# Designing a minibinder against a Fulvivirga thermonuclease family protein

The starting design is a 66-residue minibinder made of two helices joined by a loop. The model finds no convincing way to seat it on its target, a thermonuclease family protein from *Fulvivirga*.

Target sequence, possibly a single domain: MIRRVSTVLFSLITVIASAQTYDQDFTGKVVNVIDGNTIEVENENDEVIKFILSEVDCPEPGQTLSEEAKAFTEDLILKKKVQVELKGKDWLGNRLAVITLKNGTVLHEELLKEGLAWADRKASSTSSNLEASAKAKKIGLWTENEPTPPWIYRRQQTMMQAKSR

Starting binder: NEEIIRRIREIIDALNDILDEIYDNFISSQDPGITDEEEASLRFHHQLELRIIEIIVELERIIDAL

Co-folded model of the target and the binder:
């Protein structure tokens, strides 16, 4: 009886662990960059998982510097192993993560330093300060006086769709 | 007409403040939304956002007609 219970428990634990691999922090290889803050990472089981960066919001397709932010992220992390720290989900169910290179480089911080992203409205003080520093130096996005943030841009696109109905 | 337009713009401003609050509390939340209940709550608030946007668009149409 005890031996049979242990066998079932072991099999169940193995299945649960396999099903939840991408919902825990892990190290994986970046196999694709969709945009400046959206990437795909291959885990140890050869599963490709999409993540959105926590802390930042990059220009949407069609906004100024969208392709530059994408190219920056590609240059920094594509085909490299990164540490993925899970930070939950957004309201569309997308997985949020902090991405760190082996040398300790934090992707969202580098985007902020280059003026290629906005700090999220609830970002850490570190991220908000990096945004403020890029603004003060008029780097990237901040060469414009008041660039439209991506969350306002998305709202404007939704309003245009509503008007066309 | 100027007073009516002013009052409608105040309503639009209030609705935009609600949209900002929804975004701050649900789109930008860093708390894990990993449970099915939390995911359903996030989807509900997205639908609420869409409904508020429709109201703003209708109010803007009313202003344009005045």
């Amino acid at each position: 009886m005890i031996r049979r219970v242990s066998t079932v428990l072991f099999s169940l634990i193995t299945v649960i662990a396999s099903a939840q691999t991408y919902d825990q922090d892990f190290t994986g290889k970046v196999v694709n960059v969709i945009d400046g803050n959206t990437i795909e990472v291959e885990n140890e089981n050869d599963e490709v998982i999409k993540f959105i960066l926590s802390e930042v919001d990059c220009p949407e397709p069609g906004q100024t510097l969208s392709e530059e932010a994408k190219a920056f992220t590609e240059d920094l992390i594509l085909k490299k192993k990164v540490q993925v720290e899970l930070k939950g989900k957004d309201w569309l169910g997308n997985r949020l993560a902090v991405i760190t290179l082996k040398n300790g480089t934090v992707l969202h911080e580098e985007l902020l330093k280059e003026g290629l992203a906005w700090a999220d409205r609830k970002a850490s003080s570190t991220s908000s300060n990096l945004e403020a520093s890029a603004k003060a130096k008029k780097i990237g996005l901040w060469t414009e006086n008041e660039p439209t943030p991506p969350w306002i841009y998305r709202r404007q696109q939704t309003m245009m769709q509503a008007k066309s109905r | 007409n100027e007073e009516i337009i002013r009052r409608i713009r105040e309503i639009i401003d209030a609705l935009n403040d609600i949209l900002d609050e929804i975004y701050d509390n649900f789109i930008s939340s860093q708390d894990p939304g990993i449970t099915d209940e939390e995911e359903a709550s996030l989807r509900f608030h997205h639908q609420l956002e869409l409904r508020i946007i429709e109201i703003i668009v209708e109010l803007e149409r009313i202003i344009d007609a005045l």

All structures here are modeled, and their consequences for binding are estimates that no experiment has checked. Each variant is compared with the template, meaning the best design up to that point. Edited residues always belong to the binder.

## Variant 1: Leu19→Phe

Leu19→Phe gives a predicted loss. An aromatic ring replaces a branched aliphatic side chain in the first helix, but neither design docks reliably, so no particular contact can be blamed.

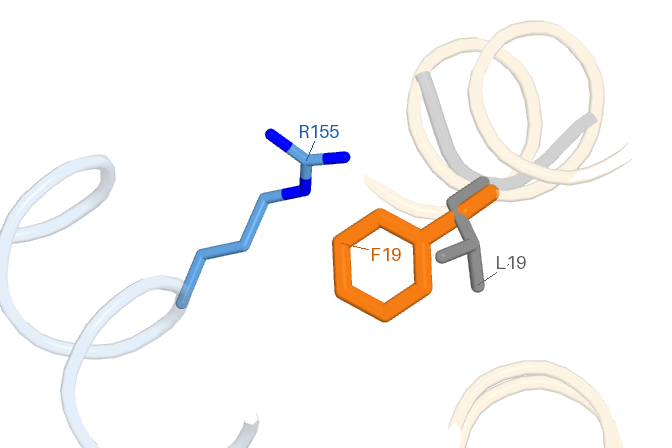
Leu19→Phe near target Arg155, with the old binder overlaid on the new pose, the old side chain in gray, the new in orange and target residues in blue. Here and below, any dashes link polar atoms that lie close in one sampled model; the text counts only contacts that most of the models share.

## Variant 2: Ile22→Pro/Tyr23→Lys

Ile22→Pro/Tyr23→Lys is expected to hurt. Proline lacks the backbone NH that a helix relies on, while lysine trades a ring for a flexible, charged chain. Either first-helix edit could be responsible, and the pose remains uncertain.

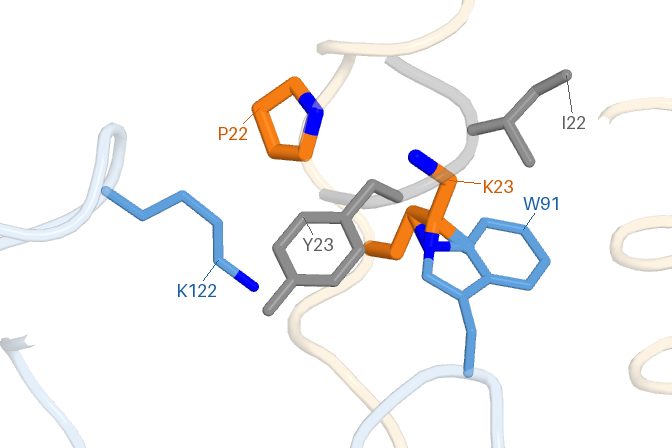
Ile22→Pro/Tyr23→Lys near target Trp91 and Lys122, with the old binder overlaid.

## Variant 3: Asp20→Glu

With Asp20→Glu, the binder is less likely to bind, by the model. This first-helix edit keeps the negative charge and adds a methylene. Without a settled pose, the cause is unclear.

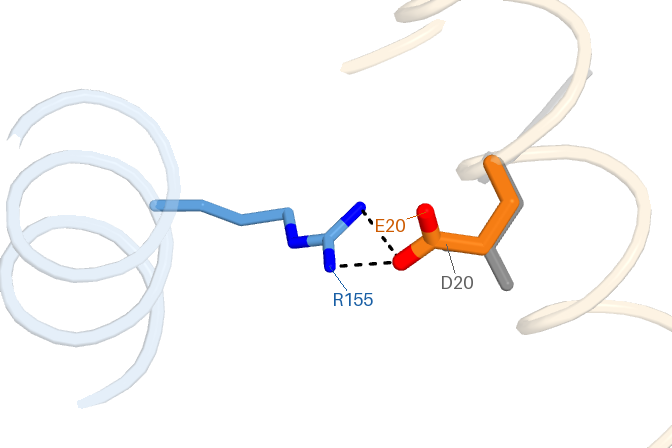
Asp20→Glu near target Arg155, with the old binder overlaid.

## Variant 4: Tyr23→Phe/Glu39→Pro

A predicted loss follows Tyr23→Phe/Glu39→Pro. The first helix loses a hydroxyl, and the second exchanges an acid for a rigid proline. No dependable interface emerges to tell their effects apart.

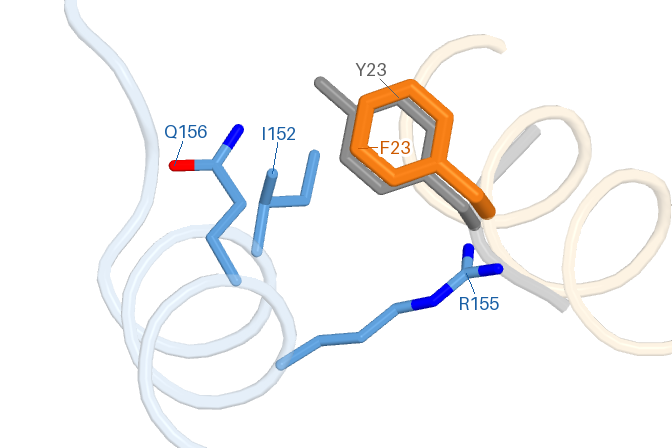
Tyr23→Phe, from the paired edit, near target Ile152, Arg155 and Gln156, with the old binder overlaid.

## Variant 5: Arg61→Lys

Arg61→Lys leaves the prediction about where it was. The swap preserves a positive charge late in the second helix, and docking stays unresolved. The template is retained.

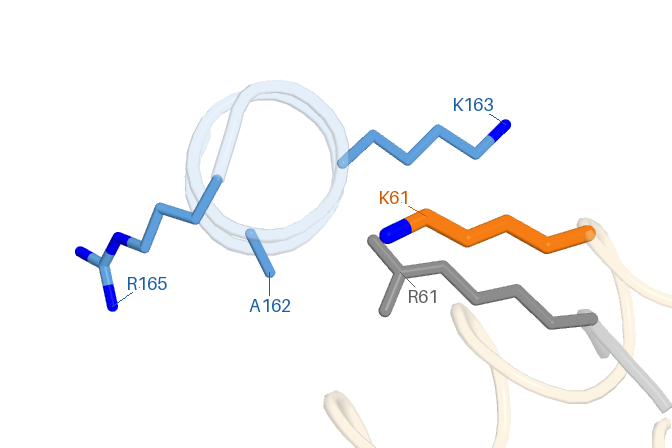
Arg61→Lys near target Ala162, Lys163 and Arg165.

## Variant 6: Pro32→Arg

Pro32→Arg is expected to make little difference. The new loop arginine grazes target Lys87 and Gly88, perhaps too lightly to matter, and is not kept.

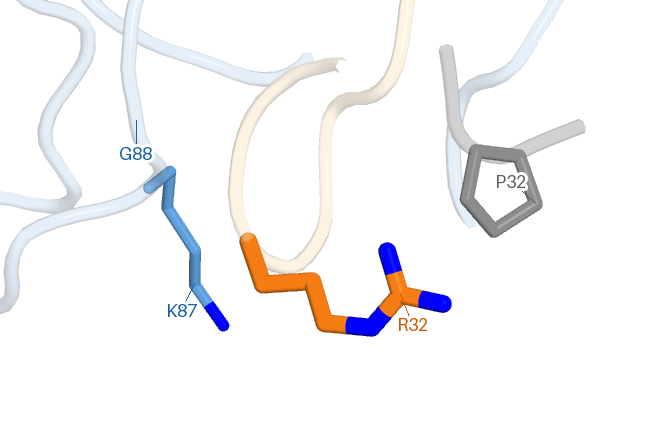
Pro32→Arg beside target Lys87 and Gly88, with the old binder overlaid.

## Variant 7: Val57→Ile

The model expects Val57→Ile to hurt. Isoleucine adds a carbon to this hydrophobic position in the second helix, but the pose is too doubtful to explain the result.

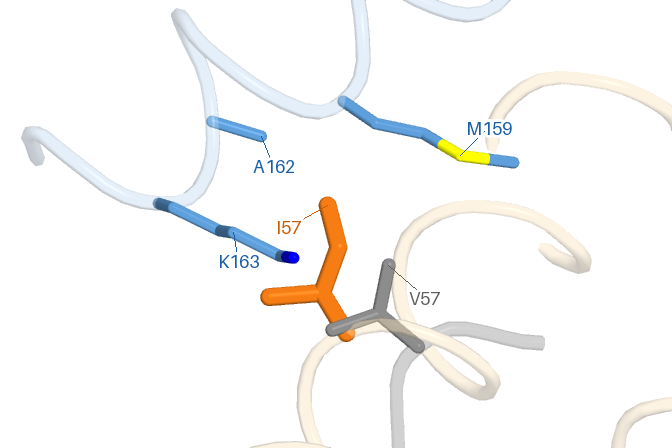
Val57→Ile near target Met159, Ala162 and Lys163.

## Variant 8: Asp20→Arg/Ile56→Val

Asp20→Arg/Ile56→Val makes binding less likely, by the model. One edit reverses a charge in the first helix, and the other trims a hydrophobic side chain in the second. Placement remains unreliable, and neither edit can be singled out.

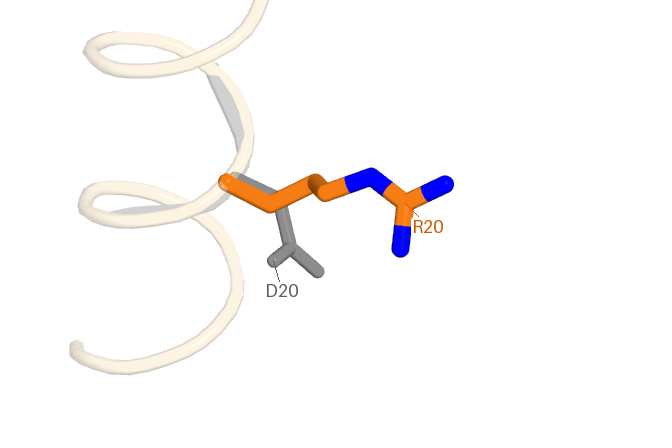
Asp20→Arg, from the paired edit, with the old binder overlaid and no target residue close enough to draw.

## Variant 9: Tyr23→Phe/Asn25→Ser

Tyr23→Phe/Asn25→Ser brings a predicted loss. It removes a hydroxyl and shortens a polar side chain in the first helix, with no secure pose resulting. Every replacement of Tyr23 so far has fared worse, but always alongside another edit.

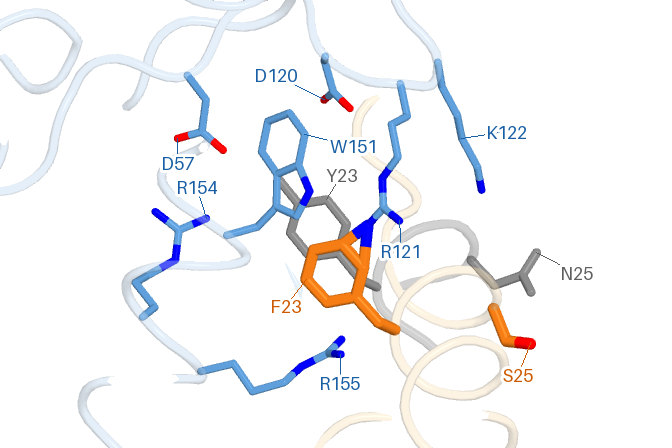
Tyr23→Phe/Asn25→Ser near target Asp120, Arg121, Lys122, Trp151, Arg154 and Arg155.

## Variant 10: Val57→Phe

Val57→Phe is expected to hurt. Both larger side chains tried at this second-helix position do worse than valine. Extra bulk may be unwelcome, although the uncertain docking cannot establish a clash.

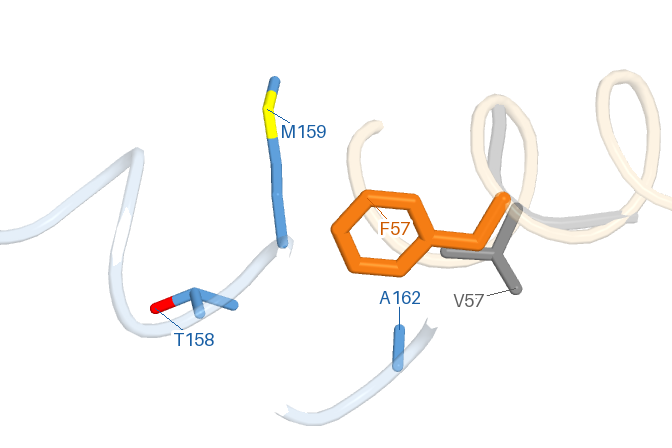
Val57→Phe near target Thr158, Met159 and Ala162, with the old binder overlaid.

## Variant 11: Glu49→Tyr

Glu49→Tyr produces a large predicted gain. With glutamate here, the binder has no definite placement. With tyrosine, the middle of the second helix rests against target Trp91 and Arg155, and the new residue also hydrogen-bonds to Arg155.

Tyrosine plausibly suits this site because its ring can lie against the broad surfaces of tryptophan and arginine while its hydroxyl serves as a polar partner. Glutamate could complement the arginine's charge, but offers little to the tryptophan and is costly to bury. This variant becomes the template.

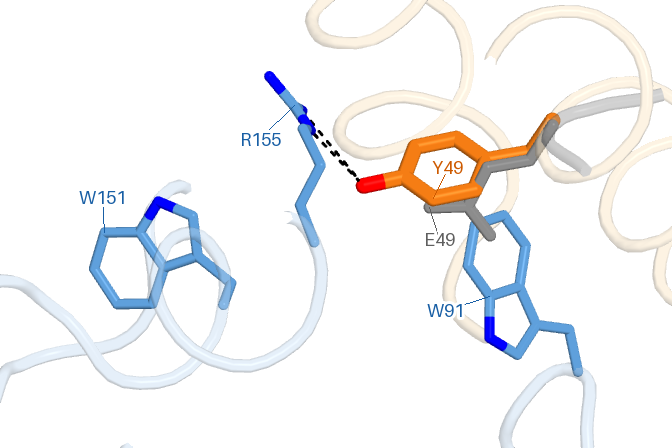
Glu49→Tyr among target Trp91, Trp151 and Arg155.

## Variant 12: Asp20→Ser

Asp20→Ser yields no appreciable predicted change. In the template, Asp20 forms salt bridges from the first helix to target Arg121 and Arg155. Serine gives these up but hydrogen-bonds to Arg155, which suggests that a small polar group suffices here. The template keeps its aspartate.

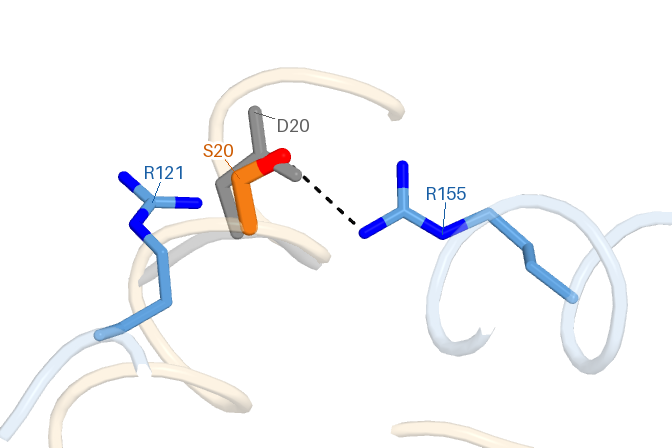
Asp20→Ser beside target Arg121 and Arg155.

## Variant 13: Ile27→His/Gln30→Asp

Ile27→His/Gln30→Asp, a pair of loop edits, is expected to help. Ile27 lies against target Trp91, and their backbones share a hydrogen bond. Histidine preserves both interactions, adds packing against target Lys122 and hydrogen-bonds to target Asp120. Binder Asn25 also gains a backbone hydrogen bond to Lys122.

Gln30 only brushes target Lys87, and Asp30 likewise makes just glancing contact with Lys87 and Lys122, though its charge may suit them. The new contacts point toward histidine, a ring that can both pack and hydrogen-bond, but this variant cannot apportion the credit. Both edits enter the template.

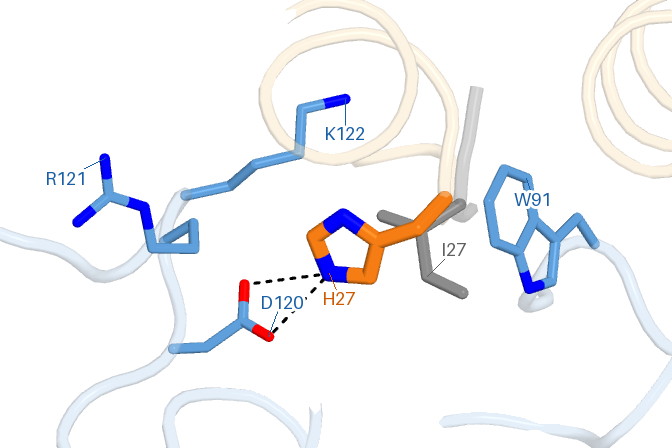
Ile27→His, from the paired edit, among target Trp91, Asp120, Arg121 and Lys122.

## Variant 14: Phe26→Tyr/Ser29→Asp

With Phe26→Tyr/Ser29→Asp, the binder is about as likely to bind as before, by the model. At the end of the first helix, either ring merely skims target Trp91. In the loop, Asp29 keeps the backbone pairing with target Lys89 but loses the serine's additional hydrogen bond to that backbone. Binder Pro32 also stops packing against target Lys87. The retained backbone pairing may matter more than these losses. Neither edit is adopted.

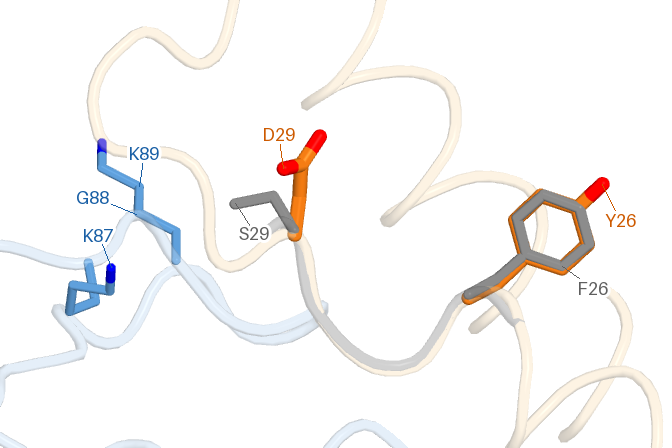
Phe26→Tyr/Ser29→Asp, with target Lys87, Gly88 and Lys89 shown.

## Variant 15: Asp30→Glu

Asp30→Glu is predicted to be roughly neutral. Where aspartate lightly meets target Lys87 and Lys122, the longer glutamate approaches the like charges of target Glu55 and Asp120. Binder Ser29 loses its extra hydrogen bond to the Lys89 backbone, while binder Asp31 gains a backbone pairing with Lys87. These shifts in the loop may cancel out. Asp30 stays.

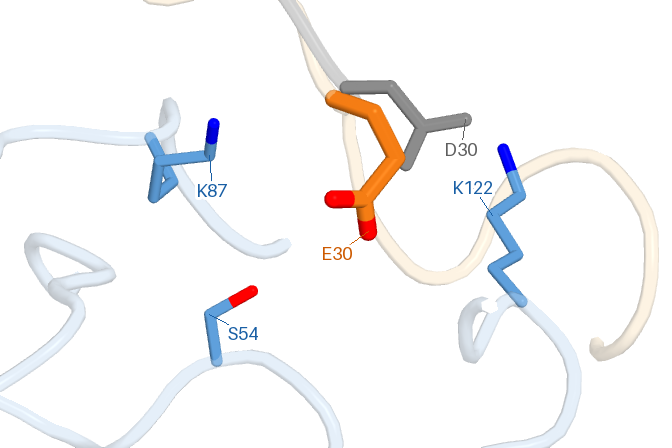
Asp30→Glu near target Ser54, Lys87 and Lys122.

## Variant 16: Val57→Ala

Val57→Ala is expected neither to help nor to hurt. Valine packs against Met159, Ala162 and Lys163 on a target helix, and alanine keeps only the latter two. Nearby, binder Arg61 comes to rest on Lys163, and binder Asp64 replaces Glu60 as that lysine's salt-bridge partner.

The neighbors appear to compensate for the smaller side chain. Together with the isoleucine and phenylalanine results on the earlier template, this suggests that position 57 tolerates shrinking better than growing. The template keeps valine.

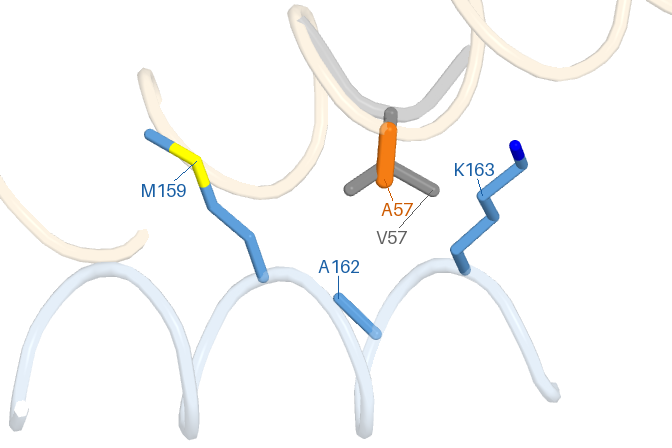
Val57→Ala beside target Met159, Ala162 and Lys163.

## Variant 17: His27→Met

His27→Met causes a large predicted loss. Methionine still lies against target Trp91, but the backbone hydrogen bond to it disappears, along with the Lys122 packing and the Asp120 hydrogen bond. Binder Tyr23 loses its packing on Trp91, Ser28 its packing on target Asp90, and Asn25 its bond to Lys122.

New hydrogen bonds, from binder Asp24 to Lys122 and from Ser28 and Ser29 to Asp120, evidently do not compensate. Lacking a polar side chain cannot be the whole explanation, since isoleucine supports the backbone bond to Trp91. More probably, flexible methionine fails to hold the loop in register. His27 is retained.

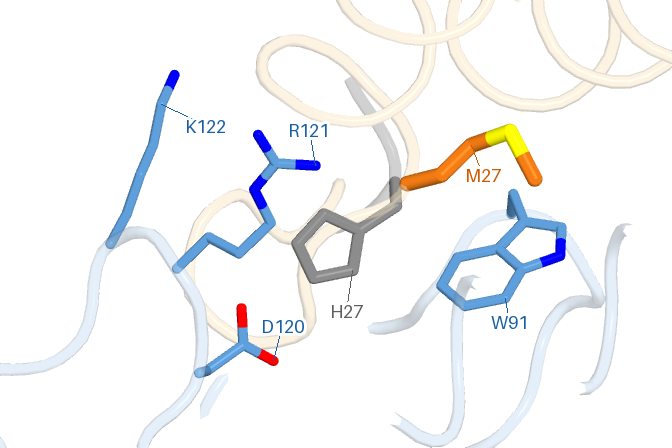
His27→Met among target Trp91, Asp120, Arg121 and Lys122.

## Variant 18: Phe26→Met/Ile56→Val

By the model, Phe26→Met/Ile56→Val makes binding far less likely. Met26 presses against target Trp91, which phenylalanine only skims, and Val56 retains the second helix's contact with target Met159.

The loop, however, rearranges. Binder His27 loses its hydrogen bonds to the Trp91 backbone and to Asp120, the backbone bond to Lys122 passes from Asn25 to Asp24, and Ser28 gains bonds to the Lys89 backbone. As in variant 17, a large predicted loss accompanies a broken backbone bond to Trp91. Met26 may displace the loop, but Ile56→Val also appears in the unfavorable variant 8, so the blame is unresolved. Neither edit is kept.

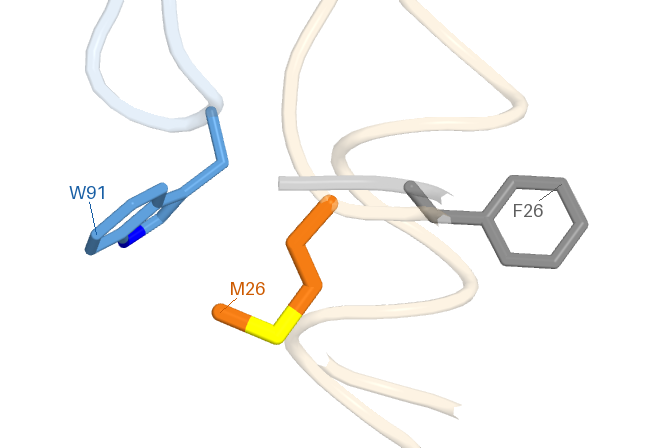
Phe26→Met, from the paired edit, beside target Trp91.

## The final design

The best design is variant 13, carrying Glu49→Tyr/Ile27→His/Gln30→Asp. It shows a large predicted gain over the start, and the model places it on the target with confidence.

Final binder: NEEIIRRIREIIDALNDILDEIYDNFHSSDDPGITDEEEASLRFHHQLYLRIIEIIVELERIIDAL

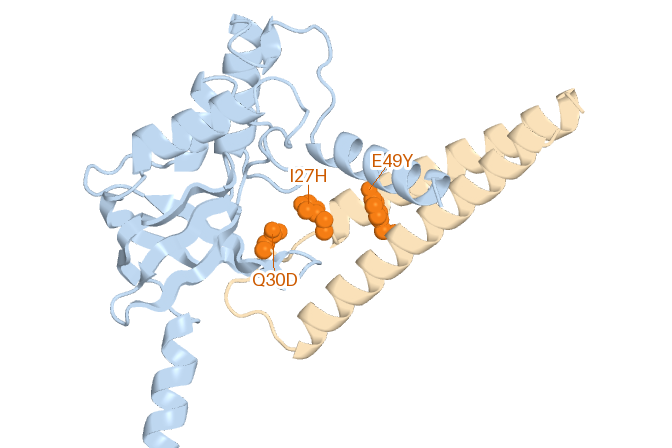
The final complex, with the target in pale blue, the binder in pale orange and side chains that differ from the start as orange spheres.

## What the target wants from a binder

The predictions favor a binder that surrounds target Trp91 and engages Arg155. The clearest preference is at binder position 49, for an aromatic side chain with a polar tip: tyrosine meets both residues. Binder Ile22, Tyr23, His27, Leu42 and His46 complete the packing around Trp91. Leu19 rests on Arg155, and Tyr23 also lies against target Arg121 and Trp151 and hydrogen-bonds to Arg154.

In the loop, the model favors backbone pairing of binder position 27 with Trp91 and of position 29 with Lys89. Histidine suits position 27, where it also reaches Asp120 and Lys122, while position 30 accepts either acid.

Along the second helix, aliphatic Ile53, Ile56 and Val57 cover the target patch from Thr158 to Lys163. Binder Asp20, Asp24, Glu39 and Glu60 pair with target Arg155, Arg121, Lys89 and Lys163, respectively, although serine serves about as well at position 20.

The predictions argue against glutamate at 49, methionine at 27 and, more tentatively, residues larger than valine at 57, phenylalanine at 19 or glutamate at 20. They also discourage edits that trade the loop's backbone bond to Trp91 for new contacts nearby.